Nanobody variants against a Myroides RelE/ParE family toxin

Target, a type II toxin-antitoxin system RelE/ParE family toxin from Myroides: MNYTKNMTYNIVILPSAIHDLDAIFEYYFLISKRILNSFKKEFDKTLKVLKSNPFFQIRYNDIRAISIKKFPYVIFFRVDPYKQMIHIVAVFNTSQNSDKYPV

Starting binder, a nanobody of 119 residues: QVQLVESGGGLVQAGGSLRLSCTASGRTSDILSSAWFRQAPGKEREFLATVMWRVGWTYYMDSVKGRFTISRDKGKNTVYLQMDSLKPEDTAVYYCTANDRRDPTYQYWGQGTQVTVSS

In silico complex, binder last:
């Protein structure tokens, strides 16, 4: 199947992912504003990648995942190809036990 | 526990600007983030933009990026949507939302404010 290279997906960040992001931003804010800004940049870059090609392999049920470069976090998301929508469901620390991954 | 009231809607000509306000009351310390949605007649609600209250990170839908700016004033418990270069297709009811710090599944909604853009 030829995915639509010139079409972009719209991203909605669900409340569960907003809660994850708030905790991550607070953690890095307490360490260094420079590190926090670097995380924001890498997070935004990762969203940009998803907007152009979100069809990463399904990890579990209909949830897909993409790693954030330079940081130990993974974005979990769902794709609705009919509405061209991506729902970010979680942002999860990869150093945690995998049994705690979202289902 | 949090009430949201939108204001600043109205009638404006294409190419014009409006600034929407959303004032929060109640337990405003529970707010993580605010967002704006809109709904045109006969269409589904559409997410537009979000801002996180603590660190000011923002995200915009492509359809409004560059024309709309979301911001917040923590001292006034208010989030804004500055809408520039308005088009007739921006006509909709605009809703302010806020996400609860304590419950990741809960989202507060305002009653909405009408924006009408005439050609």
């Amino acid at each position: 199947m030829n995915y639509t290279k010139n079409m972009t997906y719209n991203i909605v960040i669900l409340p569960s992912a907003i809660h994850d992001l708030d905790a991550i931003f607070e953690y890095y804010f307490l360490i260094s504003k420079r590190i926090l800004n670097s995380f924001k940049k890498e997070f935004d870059k990762t969203l940009k990648v998803l907007k152009s090609n979100p069809f990463f392999q399904i990890r579990y049920n209909d949830i897909r995942a993409i790693s954030i470069k330079k940081f130990p976090y993974v974005i979990f998301f769902r794709v609705d190809p009919y509405k061209q929508m991506i729902h970010i469901v979680a942002v999860f620390n990869t150093s945690q036990n995998s049994d705690k991954y979202p289902v | 526990q949090v009430q949201l009231v939108e204001s600043g809607g109205g009638l404006v000509q294409a190419g014009g600007s409006l600034r929407l306000s959303c004032t929060a009351s109640g337990r405003t310390s529970d707010i993580l983030s605010s967002a704006w949605f809109r709904q045109a007649p006969g269409k589904e609600r559409e997410f537009l933009a979000t801002v996180m209250w603590r660190v000011g990170w923002t995200y915009y839908m492509d359809s409004v990026k560059g024309r709309f700016t979301i911001s917040r004033d923590k001292g006034k418990n208010t989030v804004y949507l500055q809408m520039d270069s308005l088009k007739p297709e921006d006509t909709a009811v605009y809703y302010c939302t806020a996400n609860d710090r304590r419950d990741p599944t809960y989202q507060y909604w305002g009653q909405g404010t009408q924006v009408t853009v005439s050609s």

Numbering is sequential along each chain and follows no antibody scheme. The site covered a helical stretch of the target, from P15 to the acidic D20, D22 and E26, together with neighbouring strand and helix surfaces. The binder's CDR2 laid M52, V55, W57 and Y59 across a hydrophobic patch that included target I11, I13, L21, F25 and F43. Binder R54 and R101 formed salt bridges with target E26 and D22, respectively, and the binder's framework residues E44 and D62 paired with target K83 and K51.

All structures and binding outcomes here were computed, and none was measured in an experiment. Each variant was built on the best design so far, called the template.

Variant 1 was S33->E in CDR1, where the serine only grazed target I18. Predicted affinity went down. The glutamate packed against I18, while binder N99 lost its contact with target P15. A carboxylate was probably a poor partner for a hydrophobic side chain on an already acidic helix.

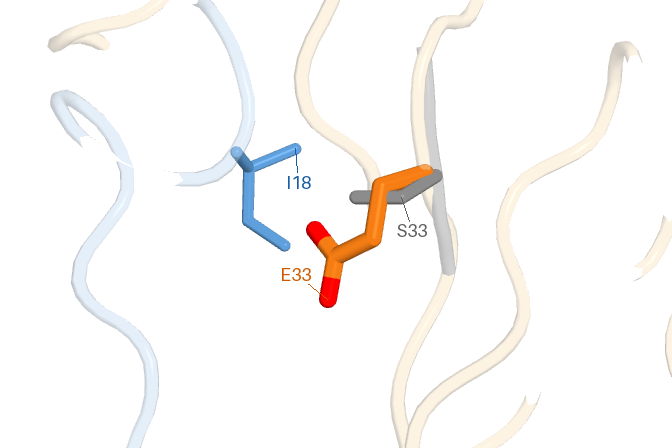
S33->E beside target I18, with the old side chain in gray, the new one in orange and target residues in blue. These views use one predicted model apiece and draw its polar contacts as dashes; some don't hold up in repeat predictions, and the text doesn't count them.

Variant 2 was Y59->K in CDR2, where the tyrosine rested on target I11 and L47. It was predicted to be a weaker binder than the template. The lysine kept those contacts and added target I13, and binder M52, M61 and D62 picked up target I18, M85 and N10, respectively. These gains did not explain the decline, though placing a charge against hydrophobic residues may have been costly.

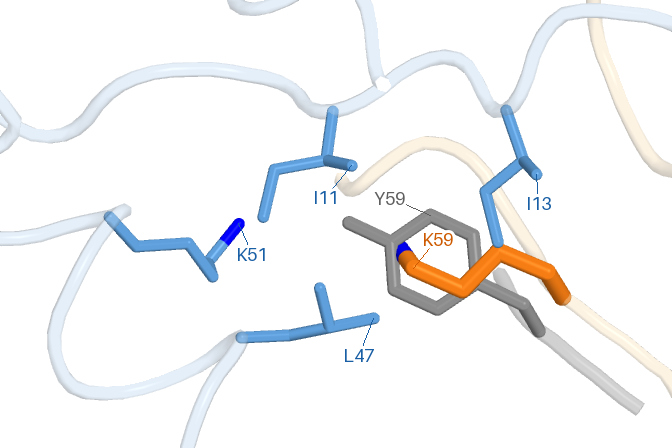
Y59->K with target I11, I13, L47 and K51.

Variant 3, Y59->Q, replaced the same ring over target I11 and L47. Modelled binding was about flat, and the template stayed. The glutamine traded that packing for a hydrogen bond to the I11 backbone. Binder S33 and M52 gained contact with target I18 and binder R54 with target D22, while binder W57 lost target K40. The gains and losses may have cancelled.

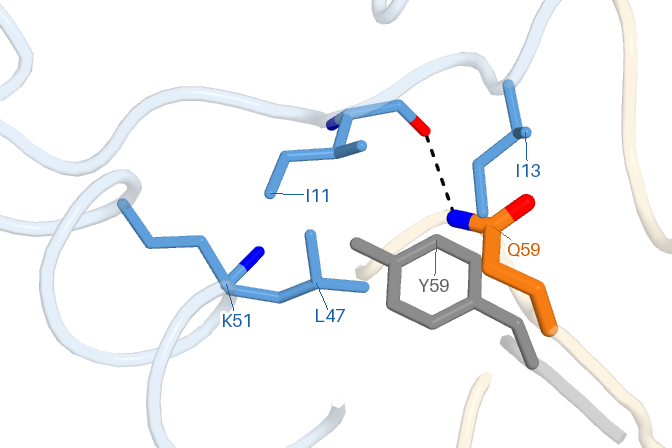
Y59->Q with target I11, I13, L47 and K51.

Variant 4 was R54->E in CDR2, where the arginine packed against target E26 and formed a salt bridge with it. Binding was expected to be weaker than the template's. The glutamate made no stable contact with the target. Reversing the charge removed the ion pair and probably left the side chain repelled by the acidic helix.

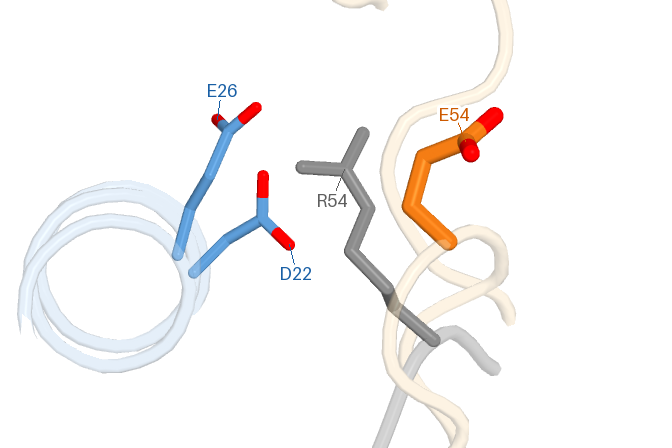
R54->E with target D22 and E26.

Variant 5 was R54->H/D100->Q, changing the partner of target E26 along with a CDR3 aspartate that had no lasting target contact. Modelling suggested poorer binding. The histidine only brushed target D22, and binder Q100 stayed off the target. Loss of the salt bridge was a plausible cause, although the two mutations were not tested apart.

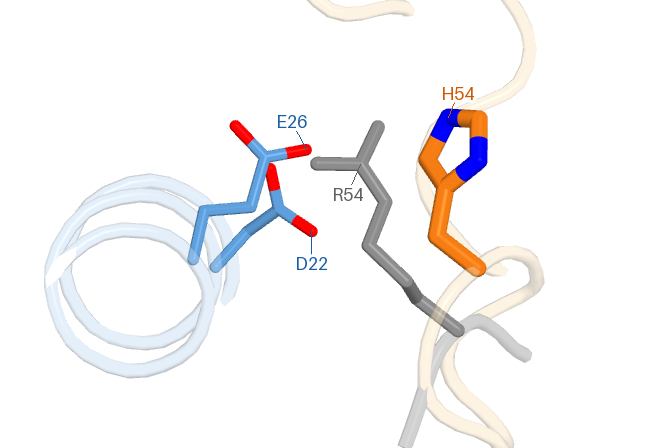
R54->H with target D22 and E26.

Variant 6 was L32->G in CDR1, where the leucine lay against target I18, H19 and D22. Predicted affinity went up, and this variant became the template. The glycine retained only a glancing contact with D22, so the contacts did not account for the gain. The leucine may have crowded a polar part of the helix, or glycine may have let the loop settle more comfortably.

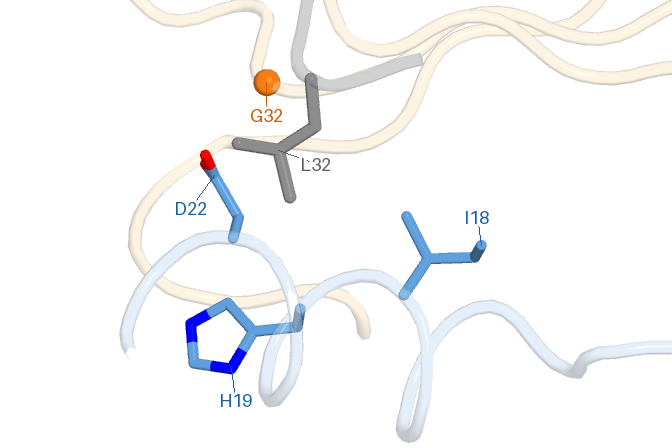
L32->G with target I18, H19 and D22.

Variant 7 was R101->H in CDR3. In the new template, this arginine made a backbone hydrogen bond to target H19 and salt bridges with target D22 and E26. The variant was modelled as a weaker binder than the template. The backbone bond survived but the salt bridges did not, presumably because histidine is shorter and mostly uncharged.

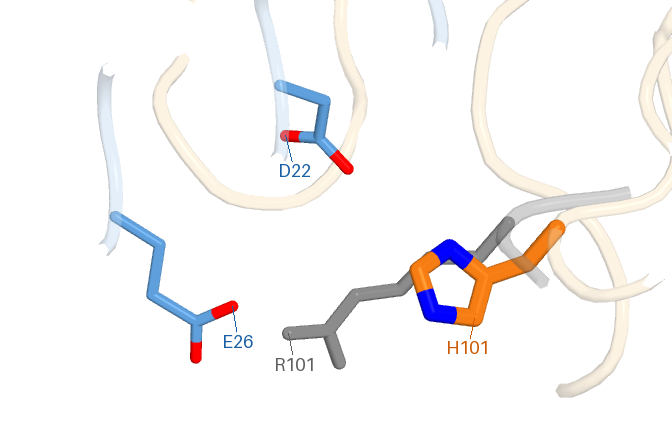
R101->H with target D22 and E26.

Variant 8 was W57->F in CDR2, where the tryptophan sat among target I13, L21, F25, K40 and F43. Computed binding fell far below the template's, and the binder shifted on the target. The phenylalanine touched target F25, L36 and K40. Binder M52 came away from target L21 and D22, and binder Y59 lost its hydrogen bond to the target I11 backbone. New hydrogen bonds from binder S33 and E44 to target D22 and H87 did not compensate. The large indole probably anchored the pose by spanning a patch too wide for a phenyl ring.

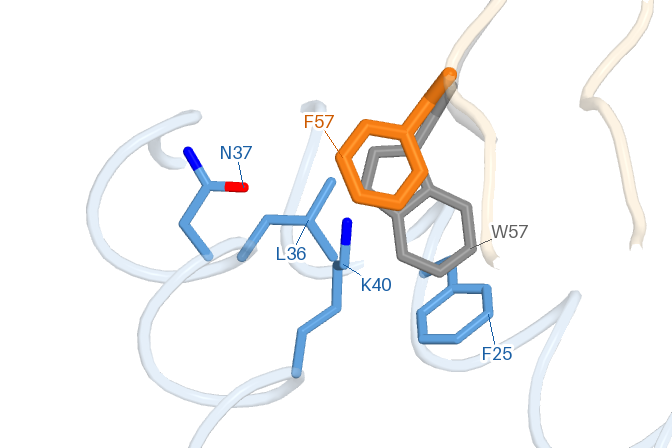
W57->F with target F25, L36, N37 and K40, the old binder overlaid on the new pose.

Variant 9 was R54->T. In this template, the arginine formed salt bridges with target D22 and E26 and packed against the latter. The expectation for this variant was weaker binding. Threonine made only faint contact with D22, and it likely lacked both the reach and the charge to engage the acidic pair.

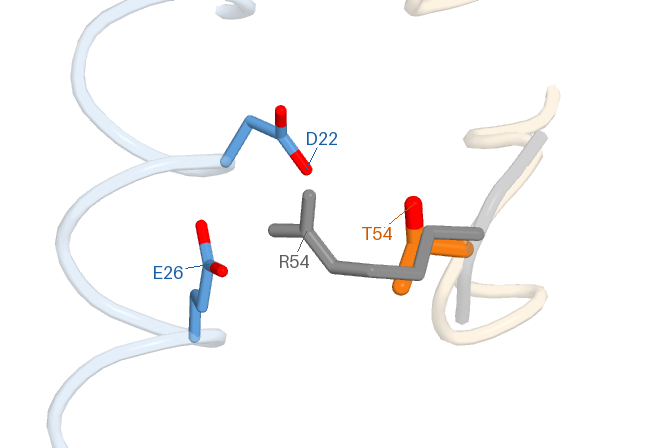
R54->T with target D22 and E26.

Variant 10 was Y59->K, now on the G32 template, where the tyrosine packed against target I11 and I13 and hydrogen-bonded to the I11 backbone. The calculation pointed to much poorer binding. The lysine kept only the I13 contact. The penalty may have exceeded that of variant 2 because this time both the hydrogen bond and the packing at I11 were lost.

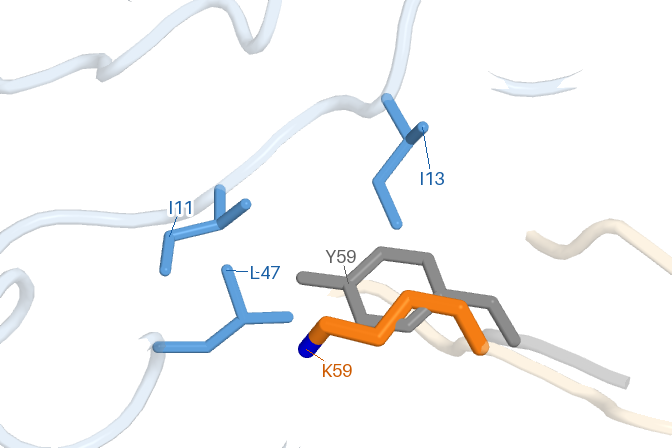
Y59->K with target I11, I13 and L47.

Variant 11 was R101->D, at the arginine that bonded to target H19 and paired with target D22 and E26. Predicted affinity dropped. The backbone bond to H19 held, and binder Y106 gained contact with target P15, but the aspartate put a negative charge close to D22. Together with variant 7, this suggested that the backbone bond was not enough without the positive side chain.

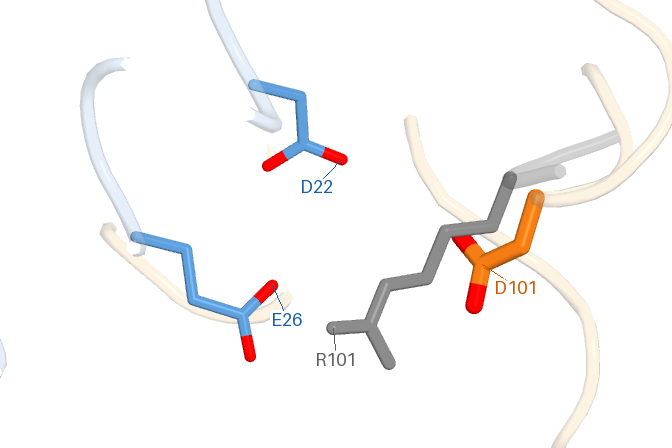
R101->D with target D22 and E26.

Variant 12 was P104->R in CDR3, where the proline rested on target P15, S16 and H19. It was predicted to be a stronger binder and became the template, with G32 retained. The arginine packed against target S16, H19 and F92, formed a salt bridge with D20 and hydrogen-bonded to the V89 backbone. Its main chain also bonded to that of S16, while binder W57 lost target L21. The long, positive side chain apparently reached an unused acid and the strand beside it.

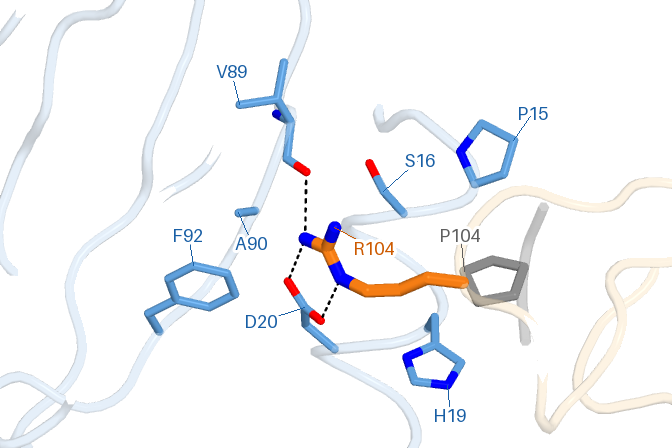
P104->R with target P15, S16, H19, D20, V89, A90 and F92.

Variant 13 was R54->M/N99->S. Here R54 packed against target E26, and N99, in CDR3, against target P15. Modelled binding was down against the template. The methionine touched target E26 and F29, while the serine had no persistent contact. Binder W57 and Y106 gained target L21 and P15, but binder M61 lost target N10 and binder R104 lost its bond to target V89. Either the missing charge or the shorter residue at 99 could have been responsible.

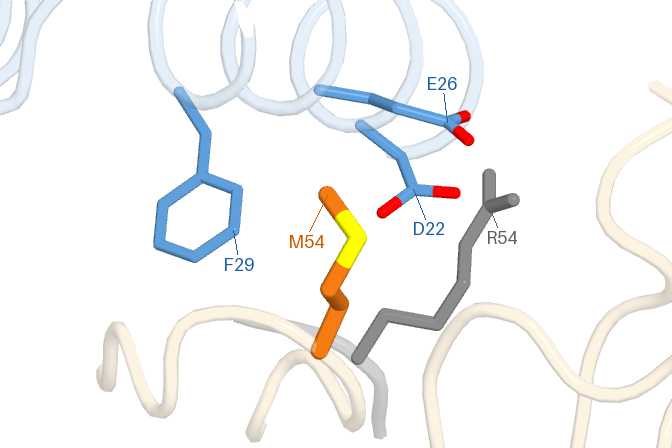
R54->M with target D22, E26 and F29.

Variant 14 was R104->Q, at the arginine engaging target S16, H19, D20, V89 and F92. Binding was expected to be weaker than the template's. The glutamine kept only the packing against S16 and H19. Binder W57 regained target L21, and binder N99 lost target P15. A shorter, neutral polar group seemed unable to replace the guanidinium.

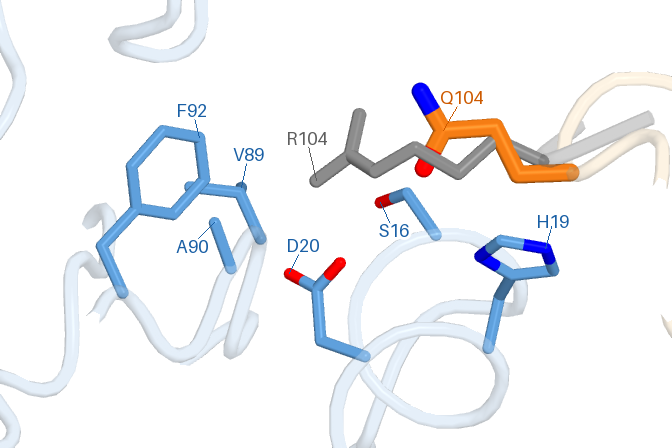
R104->Q with target S16, H19, D20, V89, A90 and F92.

Variant 15 was R104->V/T105->L, changing the same arginine and its CDR3 neighbour, which skimmed target S16. Modelling suggested poorer binding. The valine packed against target P15, S16 and H19, much as proline had, and the leucine found no stable contact. Again binder W57 regained target L21 and binder N99 lost P15. Losing the arginine's polar bonds was the likely cost, though the leucine's share was not isolated.

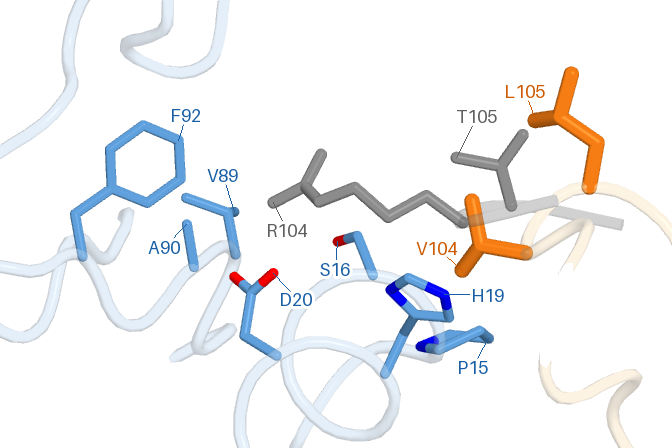
R104->V/T105->L with target P15, S16, H19, D20, V89, A90 and F92.

Variant 16 was N99->Q/Y106->F, both in CDR3. The asparagine packed against target P15, and the tyrosine had no consistent target contact. Predicted affinity rose, and both mutations joined G32 and R104 in the template. The glutamine kept the packing and added a hydrogen bond to the P15 backbone, while the phenylalanine made no stable contact. An extra methylene plausibly brought the amide within bonding distance, but neither mutation was tested alone.

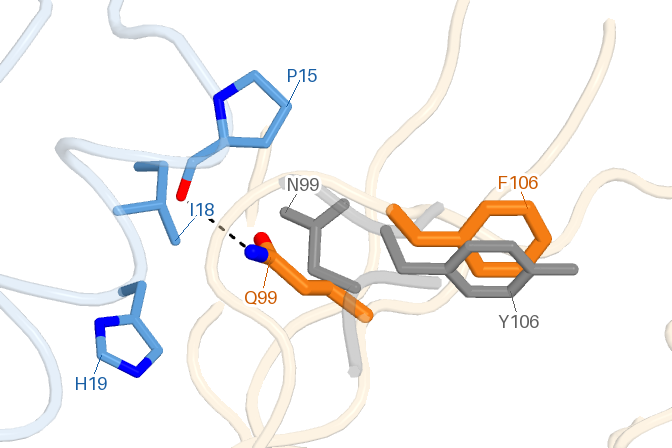
N99->Q/Y106->F with target P15, I18 and H19.

Variant 17 was T105->H, where the threonine lightly touched target P15 and S16. Its predicted binding was about the same as that of the template, which was kept. The histidine touched the same residues just as lightly, suggesting a position on the rim of the interface.

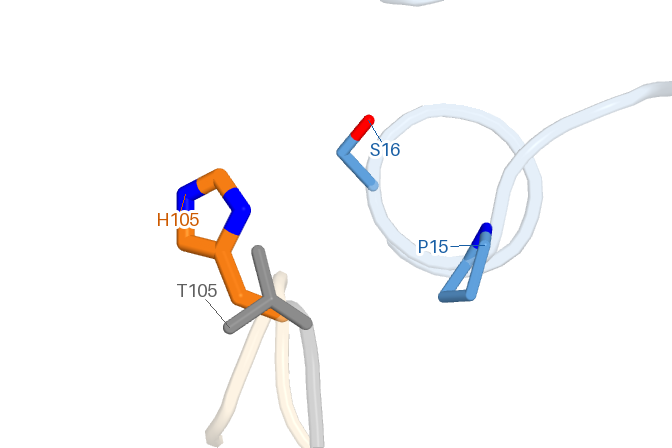
T105->H with target P15 and S16.

Variant 18, T105->V, replaced the same threonine beside target P15 and S16. Computed binding was roughly flat, and the mutation was not carried forward. The valine grazed only P15. Binder T50 and F106 gained contact with target I18 and P15, while binder M61 lost target N10 and binder R104 lost target V89 and F92. These changes may have offset one another.

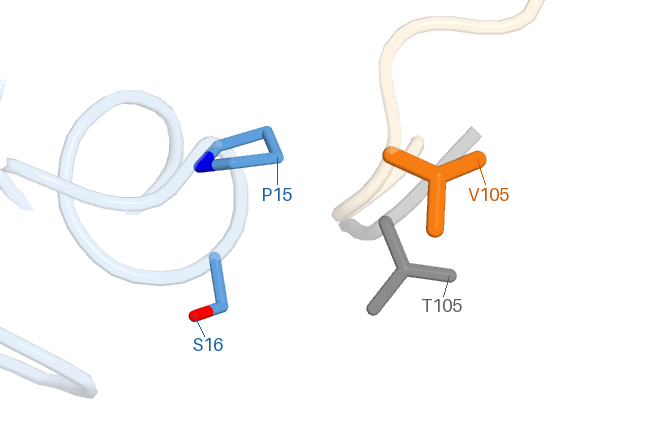
T105->V with target P15 and S16.

Variant 19 was M52->F in CDR2, where the methionine lay against target L21, D22 and F25. Binding was expected to be weaker than the template's. The phenylalanine kept those contacts and added target I18, and binder R54, V55 and Y59 gained target F29, L36 and L47. However, binder F47 and M61 lost target V12 and I11, and binder R104 lost its bond to target V89. The rigid ring may have eased the binder away from the strands, where flexible methionine had allowed a closer fit.

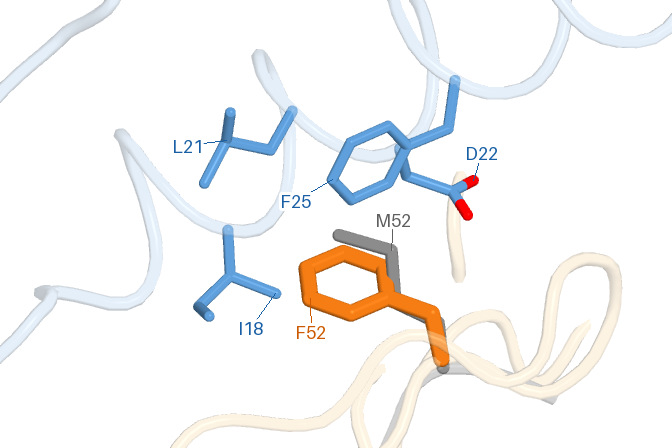
M52->F with target I18, L21, D22 and F25.

The best design overall was variant 16, carrying L32->G/N99->Q/P104->R/Y106->F. It was predicted to bind far better than the starting nanobody, and its interface was modelled with confidence.

Final sequence: QVQLVESGGGLVQAGGSLRLSCTASGRTSDIGSSAWFRQAPGKEREFLATVMWRVGWTYYMDSVKGRFTISRDKGKNTVYLQMDSLKPEDTAVYYCTAQDRRDRTFQYWGQGTQVTVSS

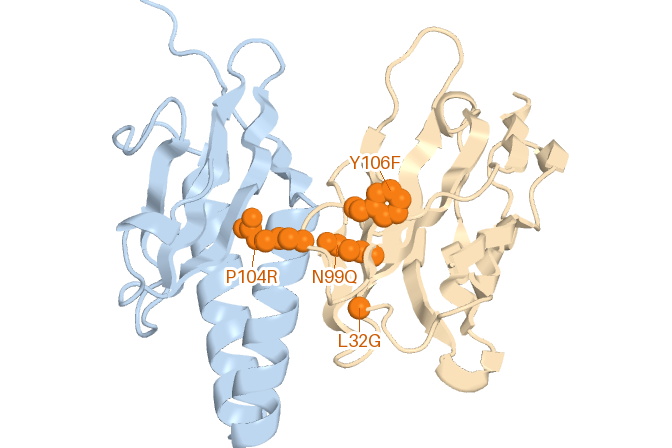
The final complex, with the target in pale blue, the binder in pale orange and the side chains that differ from the start as orange spheres.

The predictions favored a binder that met the target's acidic helix with long, positive side chains: R54 at target E26, R101 at target D22 and E26, and R104 at target D20, reaching on to V89 and F92. Every variant that replaced one of these arginines, whether with an acidic, polar or hydrophobic residue, lost predicted affinity.

On the hydrophobic patch, the predictions favored a full-sized tryptophan at binder position 57 and a flexible methionine at 52. Position 59 suited a neutral residue able to hydrogen-bond to the target I11 backbone, with glutamine about matching tyrosine in the starting design. Glycine was preferred to leucine at 32, and glutamine at 99, bonded to the target P15 backbone, was favored in combination with phenylalanine at 106. Position 105 tolerated histidine or valine. The framework salt bridges from binder E44 and D62 were present in the final design but were never probed by mutation.

The changes to avoid, by these predictions, were acidic residues at binder positions 33, 54 or 101, lysine at 59, and phenylalanine at 52 or 57. Added contacts alone were a poor guide, since several variants gained them and still lost predicted affinity.